How can a small protein cover a stretch of greasy side chains while also satisfying the polar groups that it pulls out of water? That is the problem at this site on an AMP-dependent synthetase/ligase domain-containing protein from Desulfobacterales, where helices rich in isoleucine and leucine lie beside strands and loops bearing hydrogen-bonding groups.

The target sequence, which may be one domain of the protein: MNISDIIKRHVRNTPDKTAVIFGERRITYAQLDALINRTADGLLKTGLKRGDVLSLFLPSIPELIISYLGTARAGITVNVVNAMLREQEVVYILKDCQSRAIIVDKARRPIIEAVKPELKSLEMVMVHNDAENKSYASLESILDQGSEDFKPVGTKGSDVCHLMYTSGTPFRGRQAFKTAFAG

The starting design, a minibinder of 63 residues: GVRFPLDLPPPVDRAMRALAREVDLEDDIGATIQTIEVMLARWERGLPVTLDEARATYEAFSR

The two are predicted to dock like this:
């Protein structure tokens, strides 16, 4: 089961019902599904592929949901980095999962820039919500290039769908767990 | 915050709704999504899916 399928019945049966509320933003199930498709297709167009790891280093905003479900729908392995983590924990996690790419917001961009020289696998940084971004791809451009009509064929039973790490203070950072689940 | 109703298997839905009475799941979307993933994986394996399991999982990811 692909995690992005958990909205399928709502998209079919209640497409105009609100799925996500954030401040004044209201996103319906139909809109969320379209954003997920655009993200999935856009990510594949960057050259990310099945088996690559994409990390999400974002606060609790709608773009975290959209990116998570879009990455999953593309068949790319998703890894969520707790938004509160600092350089030391971030380096550990990204090295351990061999993250090829990361989506990061403006506030967390400096952390990624500080640790990127230590991360041989990290080939792609995509920045969200940074009008002054000249150096990296943007999440906005990923969405602009992606098609709403993207539909996955399906995943193979051997695919790693997501990786998870627990977070915490310095002591919990050393106890971060790696968990992989097949979809 | 962010609200995120989903089509979840009934045991997972019940556990997540019960957790939502104790914590505001919107405050940490990352912890919430990862908790749902773990509960789904447990359900698919025939393992218990309970409020206690959901709470422990959420706390591990949220701090």
């Amino acid at each position: 089961m692909n995690i992005s399928d958990i909205i399928k019945r709502h998209v079919r049966n209640t497409p105009d019902k609100t799925a996500v509320i954030f401040g004044e933003r209201r996103i319906t199930y139909a809109q969320l599904d379209a954003l997920i498709n655009r993200t999935a297709d856009g990510l594949l167009k960057t050259g990310l592929k099945r088996g690559d790891v994409l990390s999400l280093f974002l606060p609790s905003i709608p773009e975290l949901i959209i990116s998570y479900l879009g990455t999953a729908r593309a068949g790319i392995t998703v890894n969520v980095v707790n938004a509160m983590l600092r350089e030391q924990e971030v380096v550990y996690i990204l090295k351990d999962c061999q993250s090829r790419a990361i989506i990061v917001d403006k506030a967390r961009r400096p952390i990624i820039e500080a640790v990127k020289p230590e991360l041989k696998s990290l080939e792609m940084v995509m920045v969200h919500n940074d009008a002054e971004n000249k150096s990296y791809a943007s999440l906005e451009s990923i969405l602009d290039q992606g098609s709403e009509d993207f539909k996955p064929v399906g995943t193979k039973g051997s695919d790693v769908c997501h990786l998870m790490y627990t977070s915490g203070t310095p002591f919990r950072g050393r106890q971060a767990f790696k968990t992989a689940f097949a979809g | 915050g962010v609200r995120f109703p989903l089509d979840l298997p009934p045991p997972v839905d019940r556990a997540m709704r019960a957790l939502a009475r104790e914590v505001d799941l919107e405050d940490d979307i990352g912890a919430t999504i990862q908790t749902i993933e773990v509960m789904l994986a447990r359900w698919e394996r025939g393992l218990p899916v309970t409020l206690d399991e959901a709470r422990a999982t959420y706390e591990a990811f949220s701090r």

All structures and binding outcomes here are computational estimates, and none has been measured.

In the starting model, the binder's N-terminal loop runs past target I6, I21 and I65. Its second helix lies against target Y68 and M164, and its third reaches target Y165 and T166. Each round mutates the best binder so far, called the template.

Round 1. Binder L40, in helix 2, rests against target M1. What does L40I do?

Prediction: Computed binding goes down, and the template stays. The variant cannot be placed reliably on the target, so its contacts are unknown. Isoleucine is as greasy as leucine but branches closer to the backbone, which may suit this helical position less well.

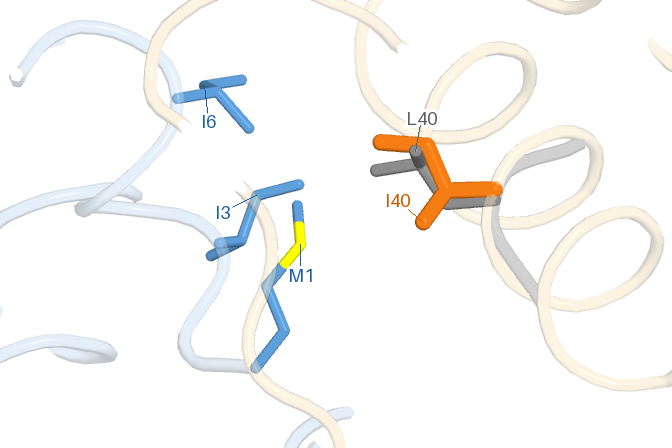
L40I laid onto the template's pose, with the old side chain in gray, the new one in orange and target M1, I3 and I6 in blue. These views use one predicted model apiece and draw its polar contacts as dashes; only those that persist from model to model count as bonds in the text.

Round 2. Binder R45, in helix 2, only grazes target F181. How does R45I fare?

Prediction: Predicted affinity is far lower, and no dependable bound arrangement emerges. So faint a contact does not explain so large a loss. The template keeps R45.

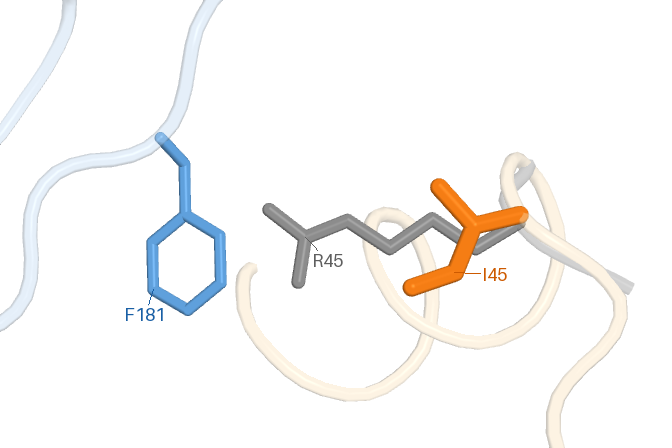
R45I overlaid on the template's pose, beside target F181.

Round 3. What if L40K puts a charge on the helix 2 residue that meets target M1?

Prediction: The variant scores below the template and is dropped, its placement uncertain. Since both lysine and isoleucine fall short, the position may prefer leucine's particular combination of shape and nonpolar surface.

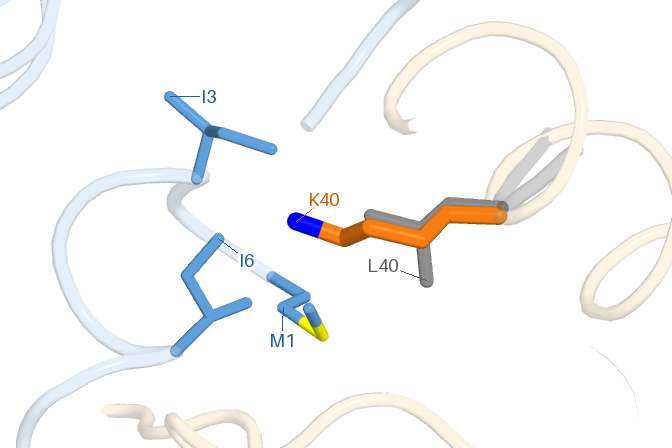
L40K superimposed on the template's pose, with target M1, I3 and I6.

Round 4. Binder I33, in helix 2, sits against target I65 and Y68, while binder E59, in helix 3, has no lasting target contact. What follows from I33A/E59D?

Prediction: Computed binding goes down sharply, with no trustworthy model of the complex, and neither mutation is kept. Alanine probably leaves a gap against the target's hydrophobic helix, although this round cannot separate the two changes.

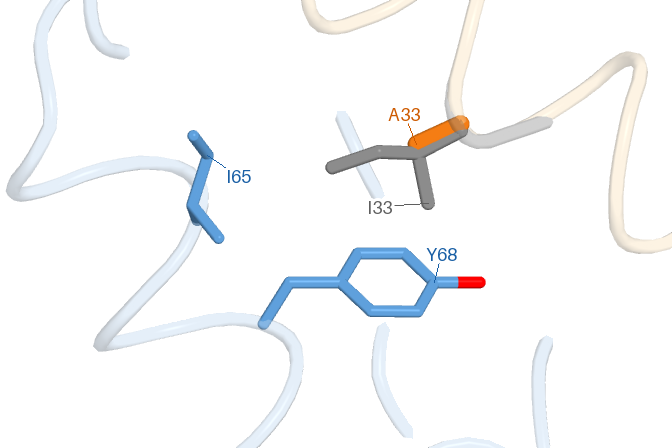
I33A laid onto the template's pose, with target I65 and Y68.

Round 5. In helix 3, binder A60 touches target T166, and binder E59 has no steady partner on the target. What does E59D/A60R do?

Prediction: Predicted binding is essentially unchanged, so the template stands. R60 still touches target T166, D59 stays uninvolved, and binder F4 picks up target I7, A19 and V20. Position 60 seems to have room for a long side chain. That E59D is tolerated here also makes I33A the likelier cause of the previous loss.

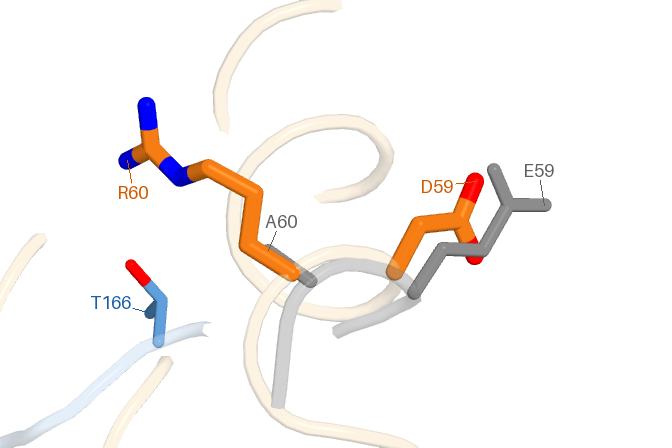
E59D/A60R, shown with target T166.

Round 6. Binder E26, in the loop before helix 2, brushes target S60. How does E26L compare?

Prediction: It is expected to be a much weaker binder and is set aside. No bound position is clear, and the slight original contact offers little explanation. Perhaps this loop needs an acidic or water-facing side chain to hold its shape.

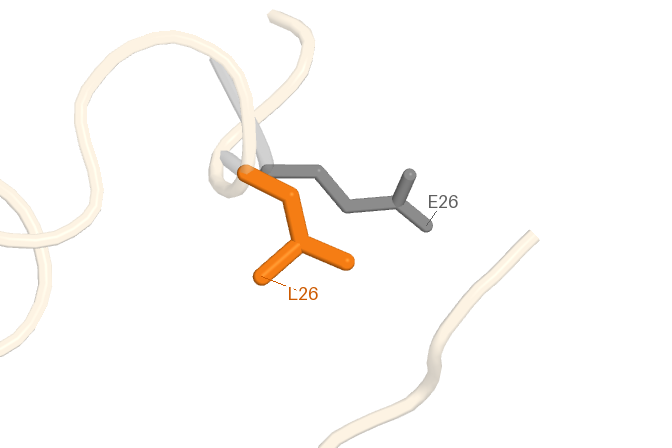
E26L overlaid on the template's pose, with no target residue near enough to draw.

Round 7. Binder G30, in helix 2, is just within reach of target S60, L64 and V80. What happens with G30V?

Prediction: Predicted binding is reduced, and glycine stays. Valine does pack against target L64 and V80, but binder I29 loses its backbone hydrogen bond to target S60, binder Q34 leaves target V80, and binder V2 leaves target F22. The added bulk may push the helix out of its seat, buying local contact at the expense of others.

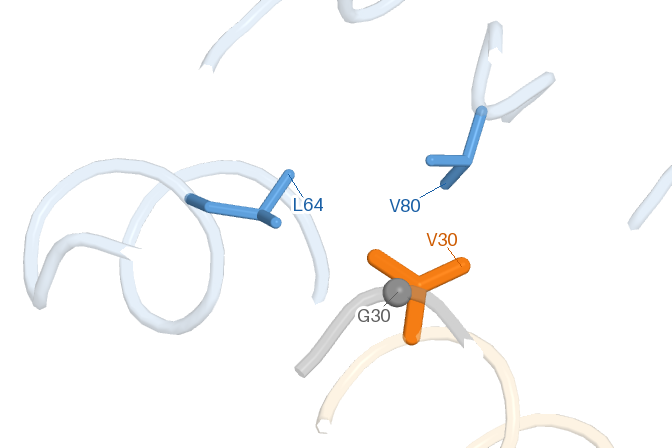
G30V next to target L64 and V80.

Round 8. Binder L47, in the loop after helix 2, makes no persistent contact with the target. What is the effect of L47E?

Prediction: Computed binding goes up, and L47E joins the template. Glutamate makes no persistent contact either, so the interface does not account for the gain. Replacing a possibly exposed leucine with a charge may favor the binder's own fold.

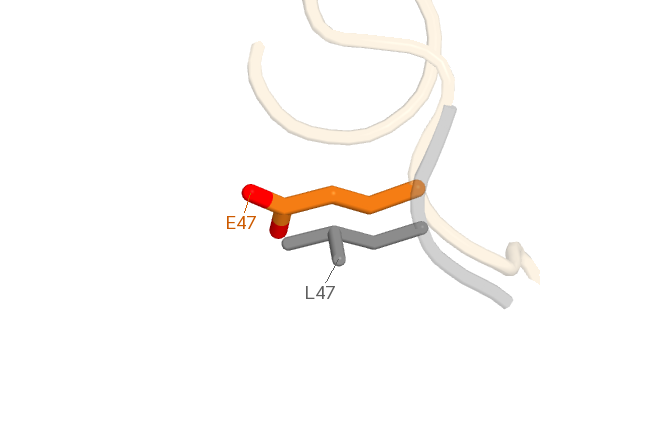
L47E, with no target residue close enough to show.

Round 9. Binder E37, in helix 2, nestles among target I3, Y68, H162 and M164, hydrogen bonding to the tyrosine and histidine. What does E37Q do?

Prediction: Predicted affinity is lower, so E37 remains. Glutamine keeps those contacts and hydrogen bonds and even reaches target F177, so lost contacts are not the explanation. A charged carboxylate may simply accept stronger hydrogen bonds here than a neutral amide.

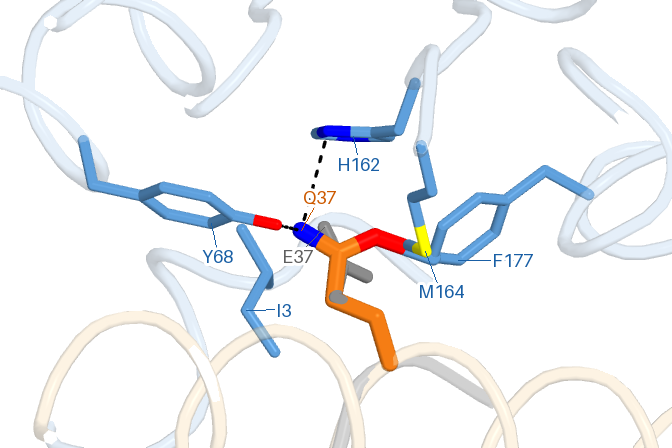
E37Q among target I3, Y68, H162, M164 and F177.

Round 10. In the template, binder loop residue D7 lies against target I6 and R9. It forms a backbone-to-backbone hydrogen bond with I6, hydrogen bonds to the target backbone at R9 and H10, and a salt bridge with R9. Binder V23, in another loop, has no steady target contact. How does D7E/V23Y fare?

Prediction: It scores far above the template and replaces it. E7 keeps the salt bridge, touches target H10 and makes a backbone hydrogen bond to it, but gives up target I6. Y23 finds no lasting partner. Binder F4 gains target I7 and L32, while binder V2 trades target I65 for S60. The longer acid may let the loop settle differently while still reaching R9, but neither mutation is tested alone, so the credit belongs to the pair.

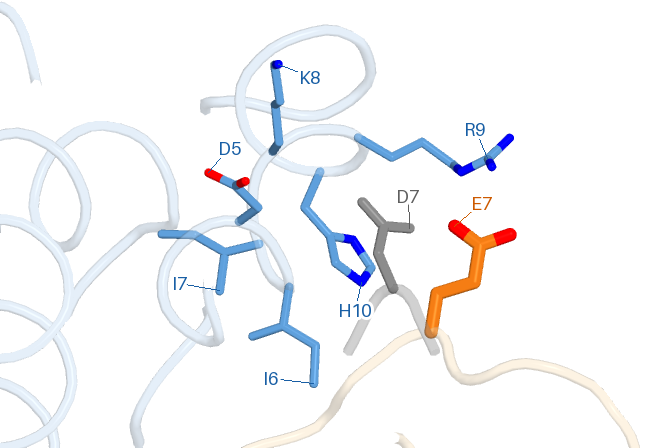
D7E beside the target stretch from D5 to H10, including R9.

Round 11. In the N-terminal loop, binder L6 touches target I6, and binder E7 engages target R9 and H10. What comes of L6F/E7Y?

Prediction: Predicted binding is greatly reduced, and both mutations are discarded. F6 reaches target I6 and I7. Y7 lies against target R9 and H10 and hydrogen bonds to R9 and, backbone to backbone, to I6, but the salt bridge is gone. Binder F4 also loses target I7 and V20. The missing charge, crowding by the new rings, or both could be responsible.

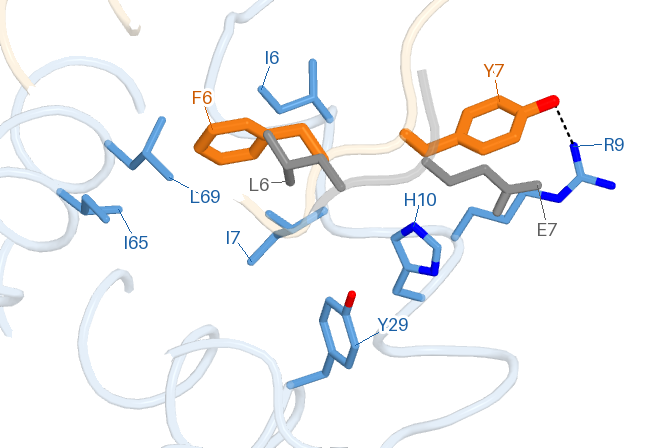
L6F/E7Y with nearby target residues, including I6, I7, R9 and H10.

Round 12. Binder A41, in helix 2, leans on target F177. What does A41P bring?

Prediction: Computed binding goes down, and alanine is retained. P41 has no steady target contact, although binder V2 gains target P62. Proline lacks the backbone NH that a helix uses for hydrogen bonding, so it probably distorts this turn.

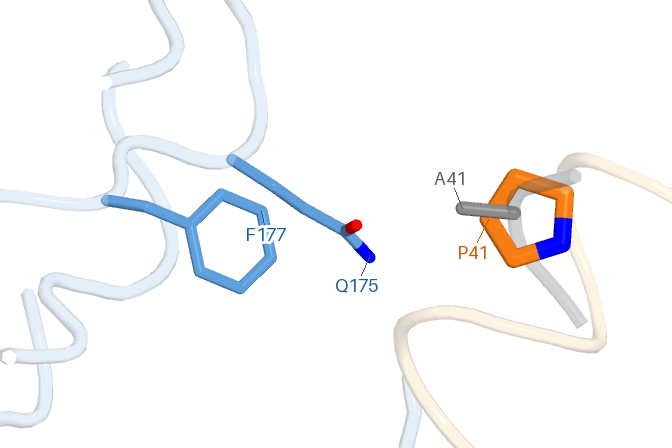
A41P near target Q175 and F177.

Round 13. Binder V2, in the N-terminal loop, tucks against target F22, S60 and I61. How does V2E compare?

Prediction: Predicted affinity is much lower, with no convincing placement on the target, so V2 stays. A carboxylate would likely pay heavily for shedding water beside phenylalanine and isoleucine.

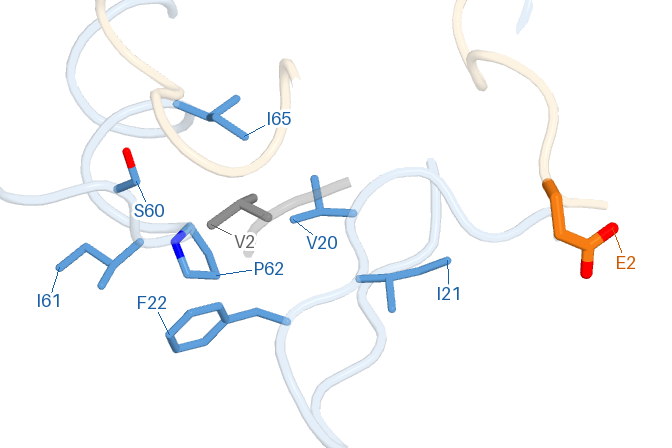
V2E superimposed on the template's pose, with target residues including F22, S60, I61 and P62.

Round 14. Binder loop residue E26 skims target S60, and binder E44, in helix 2, contacts target M1. What happens with E26R/E44Q?

Prediction: The pair scores far below the template and is not kept. R26 still only skims S60, and Q44 draws back from M1. Binder F4 loses target I7 and V20, although binder F61 gains target F177. Both variants that remove E26 fare badly, hinting that its charge matters, but E44Q may contribute here.

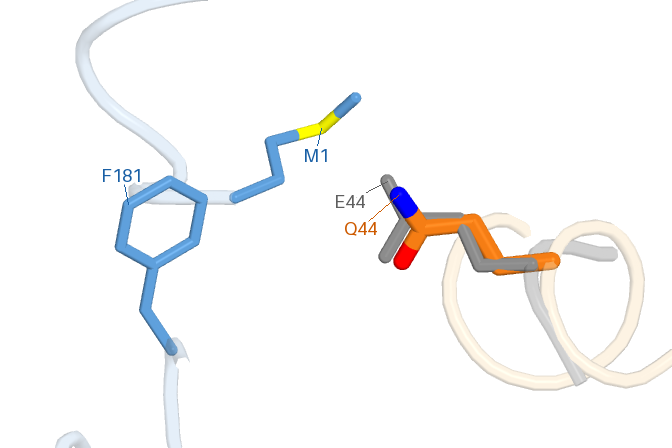
E44Q with target M1 and F181.

Round 15. Binder D27, in the loop before helix 2, hydrogen bonds through its backbone to target S60. What does D27G do?

Prediction: Computed binding is about level, and the template keeps D27. Glycine makes the same bond, which plausibly explains why the side chain is dispensable. Farther away, binder A60 and R63 gain contact with target S167, while binder F61 loses target T166.

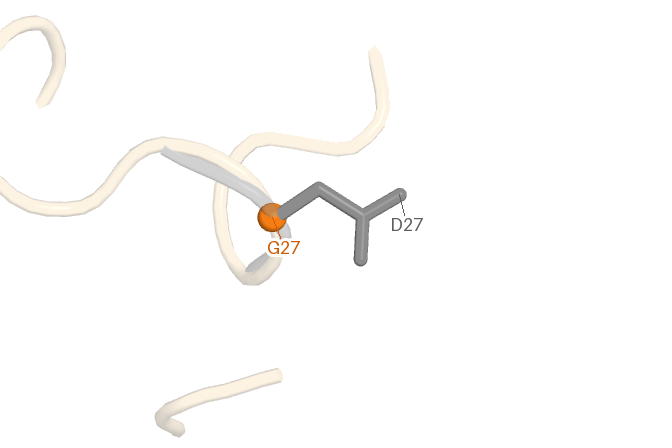
D27G, with no target residue near enough to be drawn.

Round 16. Binder P5, in the N-terminal loop, touches target A19 and makes a backbone hydrogen bond to target Y29. How does P5E fare?

Prediction: Predicted binding is improved, and P5E enters the template. E5 keeps both interactions and adds a backbone-to-backbone hydrogen bond with A19, on a target strand. Proline has no NH to donate, so the gain may owe more to freeing the backbone than to adding charge. Elsewhere, binder V2 gains target P62, binder A60 and R63 make backbone hydrogen bonds to target S167, and binder E7 loses its bond to target H10.

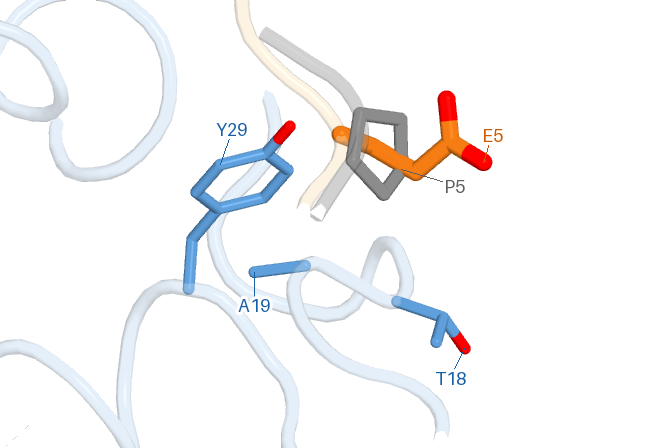
P5E alongside target T18, A19 and Y29.

Round 17. Binder A60, in helix 3, rests on target T166 and hydrogen bonds through its backbone with target S167. What is the effect of A60S?

Prediction: Predicted binding is practically unchanged, and alanine stays. Serine preserves the same interactions, probably because the hydrogen bonds need no particular side chain. Binder E44 gains target F181, while binder L40 loses target M1.

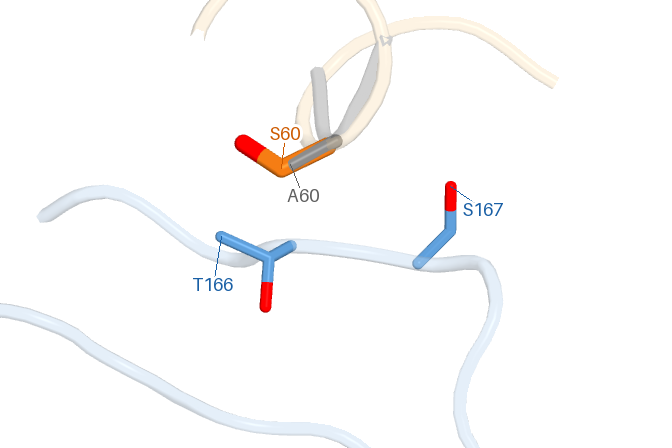
A60S beside target T166 and S167.

The best design overall carries P5E/D7E/V23Y/L47E and is expected to be a much stronger binder than the starting design.

Its sequence: GVRFELELPPPVDRAMRALAREYDLEDDIGATIQTIEVMLARWERGEPVTLDEARATYEAFSR

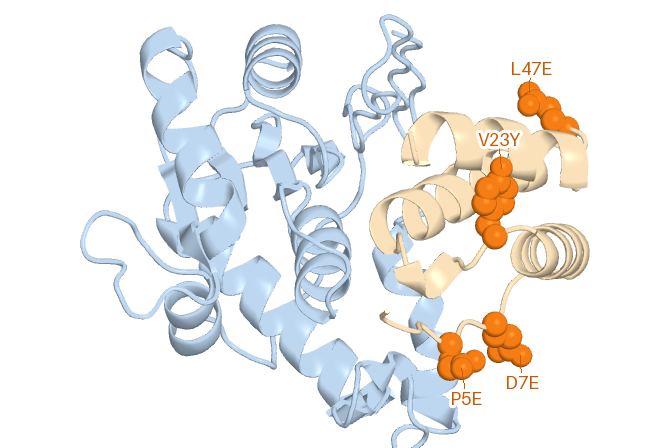
The final complex, with the target in pale blue, the binder in pale orange and the side chains that differ from the start as orange spheres.

Against this target, the predictions favor an N-terminal loop that combines nonpolar side chains with an available backbone. Binder V2 covers target F22 and I61, binder F4 sits among target I7, V20, L32, I65 and L69, and binder L6 and L8 flank target I6. The backbone at binder positions 3 and 5 pairs with target I21 and A19, and glutamate is preferred to proline at 5. Binder E7, favored together with Y23, supplies an acid for target R9.

Along helix 2, the models favor hydrophobic I29 and I33 against target I65 and its neighbors, glutamate at 37 for target Y68 and H162, leucine at 40, and small residues at 30 and 41. In helix 3, binder F61 covers target M164 and Y165. Binder positions 27 and 60, which hydrogen bond through the backbone, appear tolerant.

The predictions argue against a charge like that of V2E or L40K, bulk at 30, proline at 41, paired aromatics at 6 and 7, and probably a trimmed side chain at 33. They also favor keeping binder E26, R45 and E47 charged rather than greasy, even though these residues make little or no contact with the target.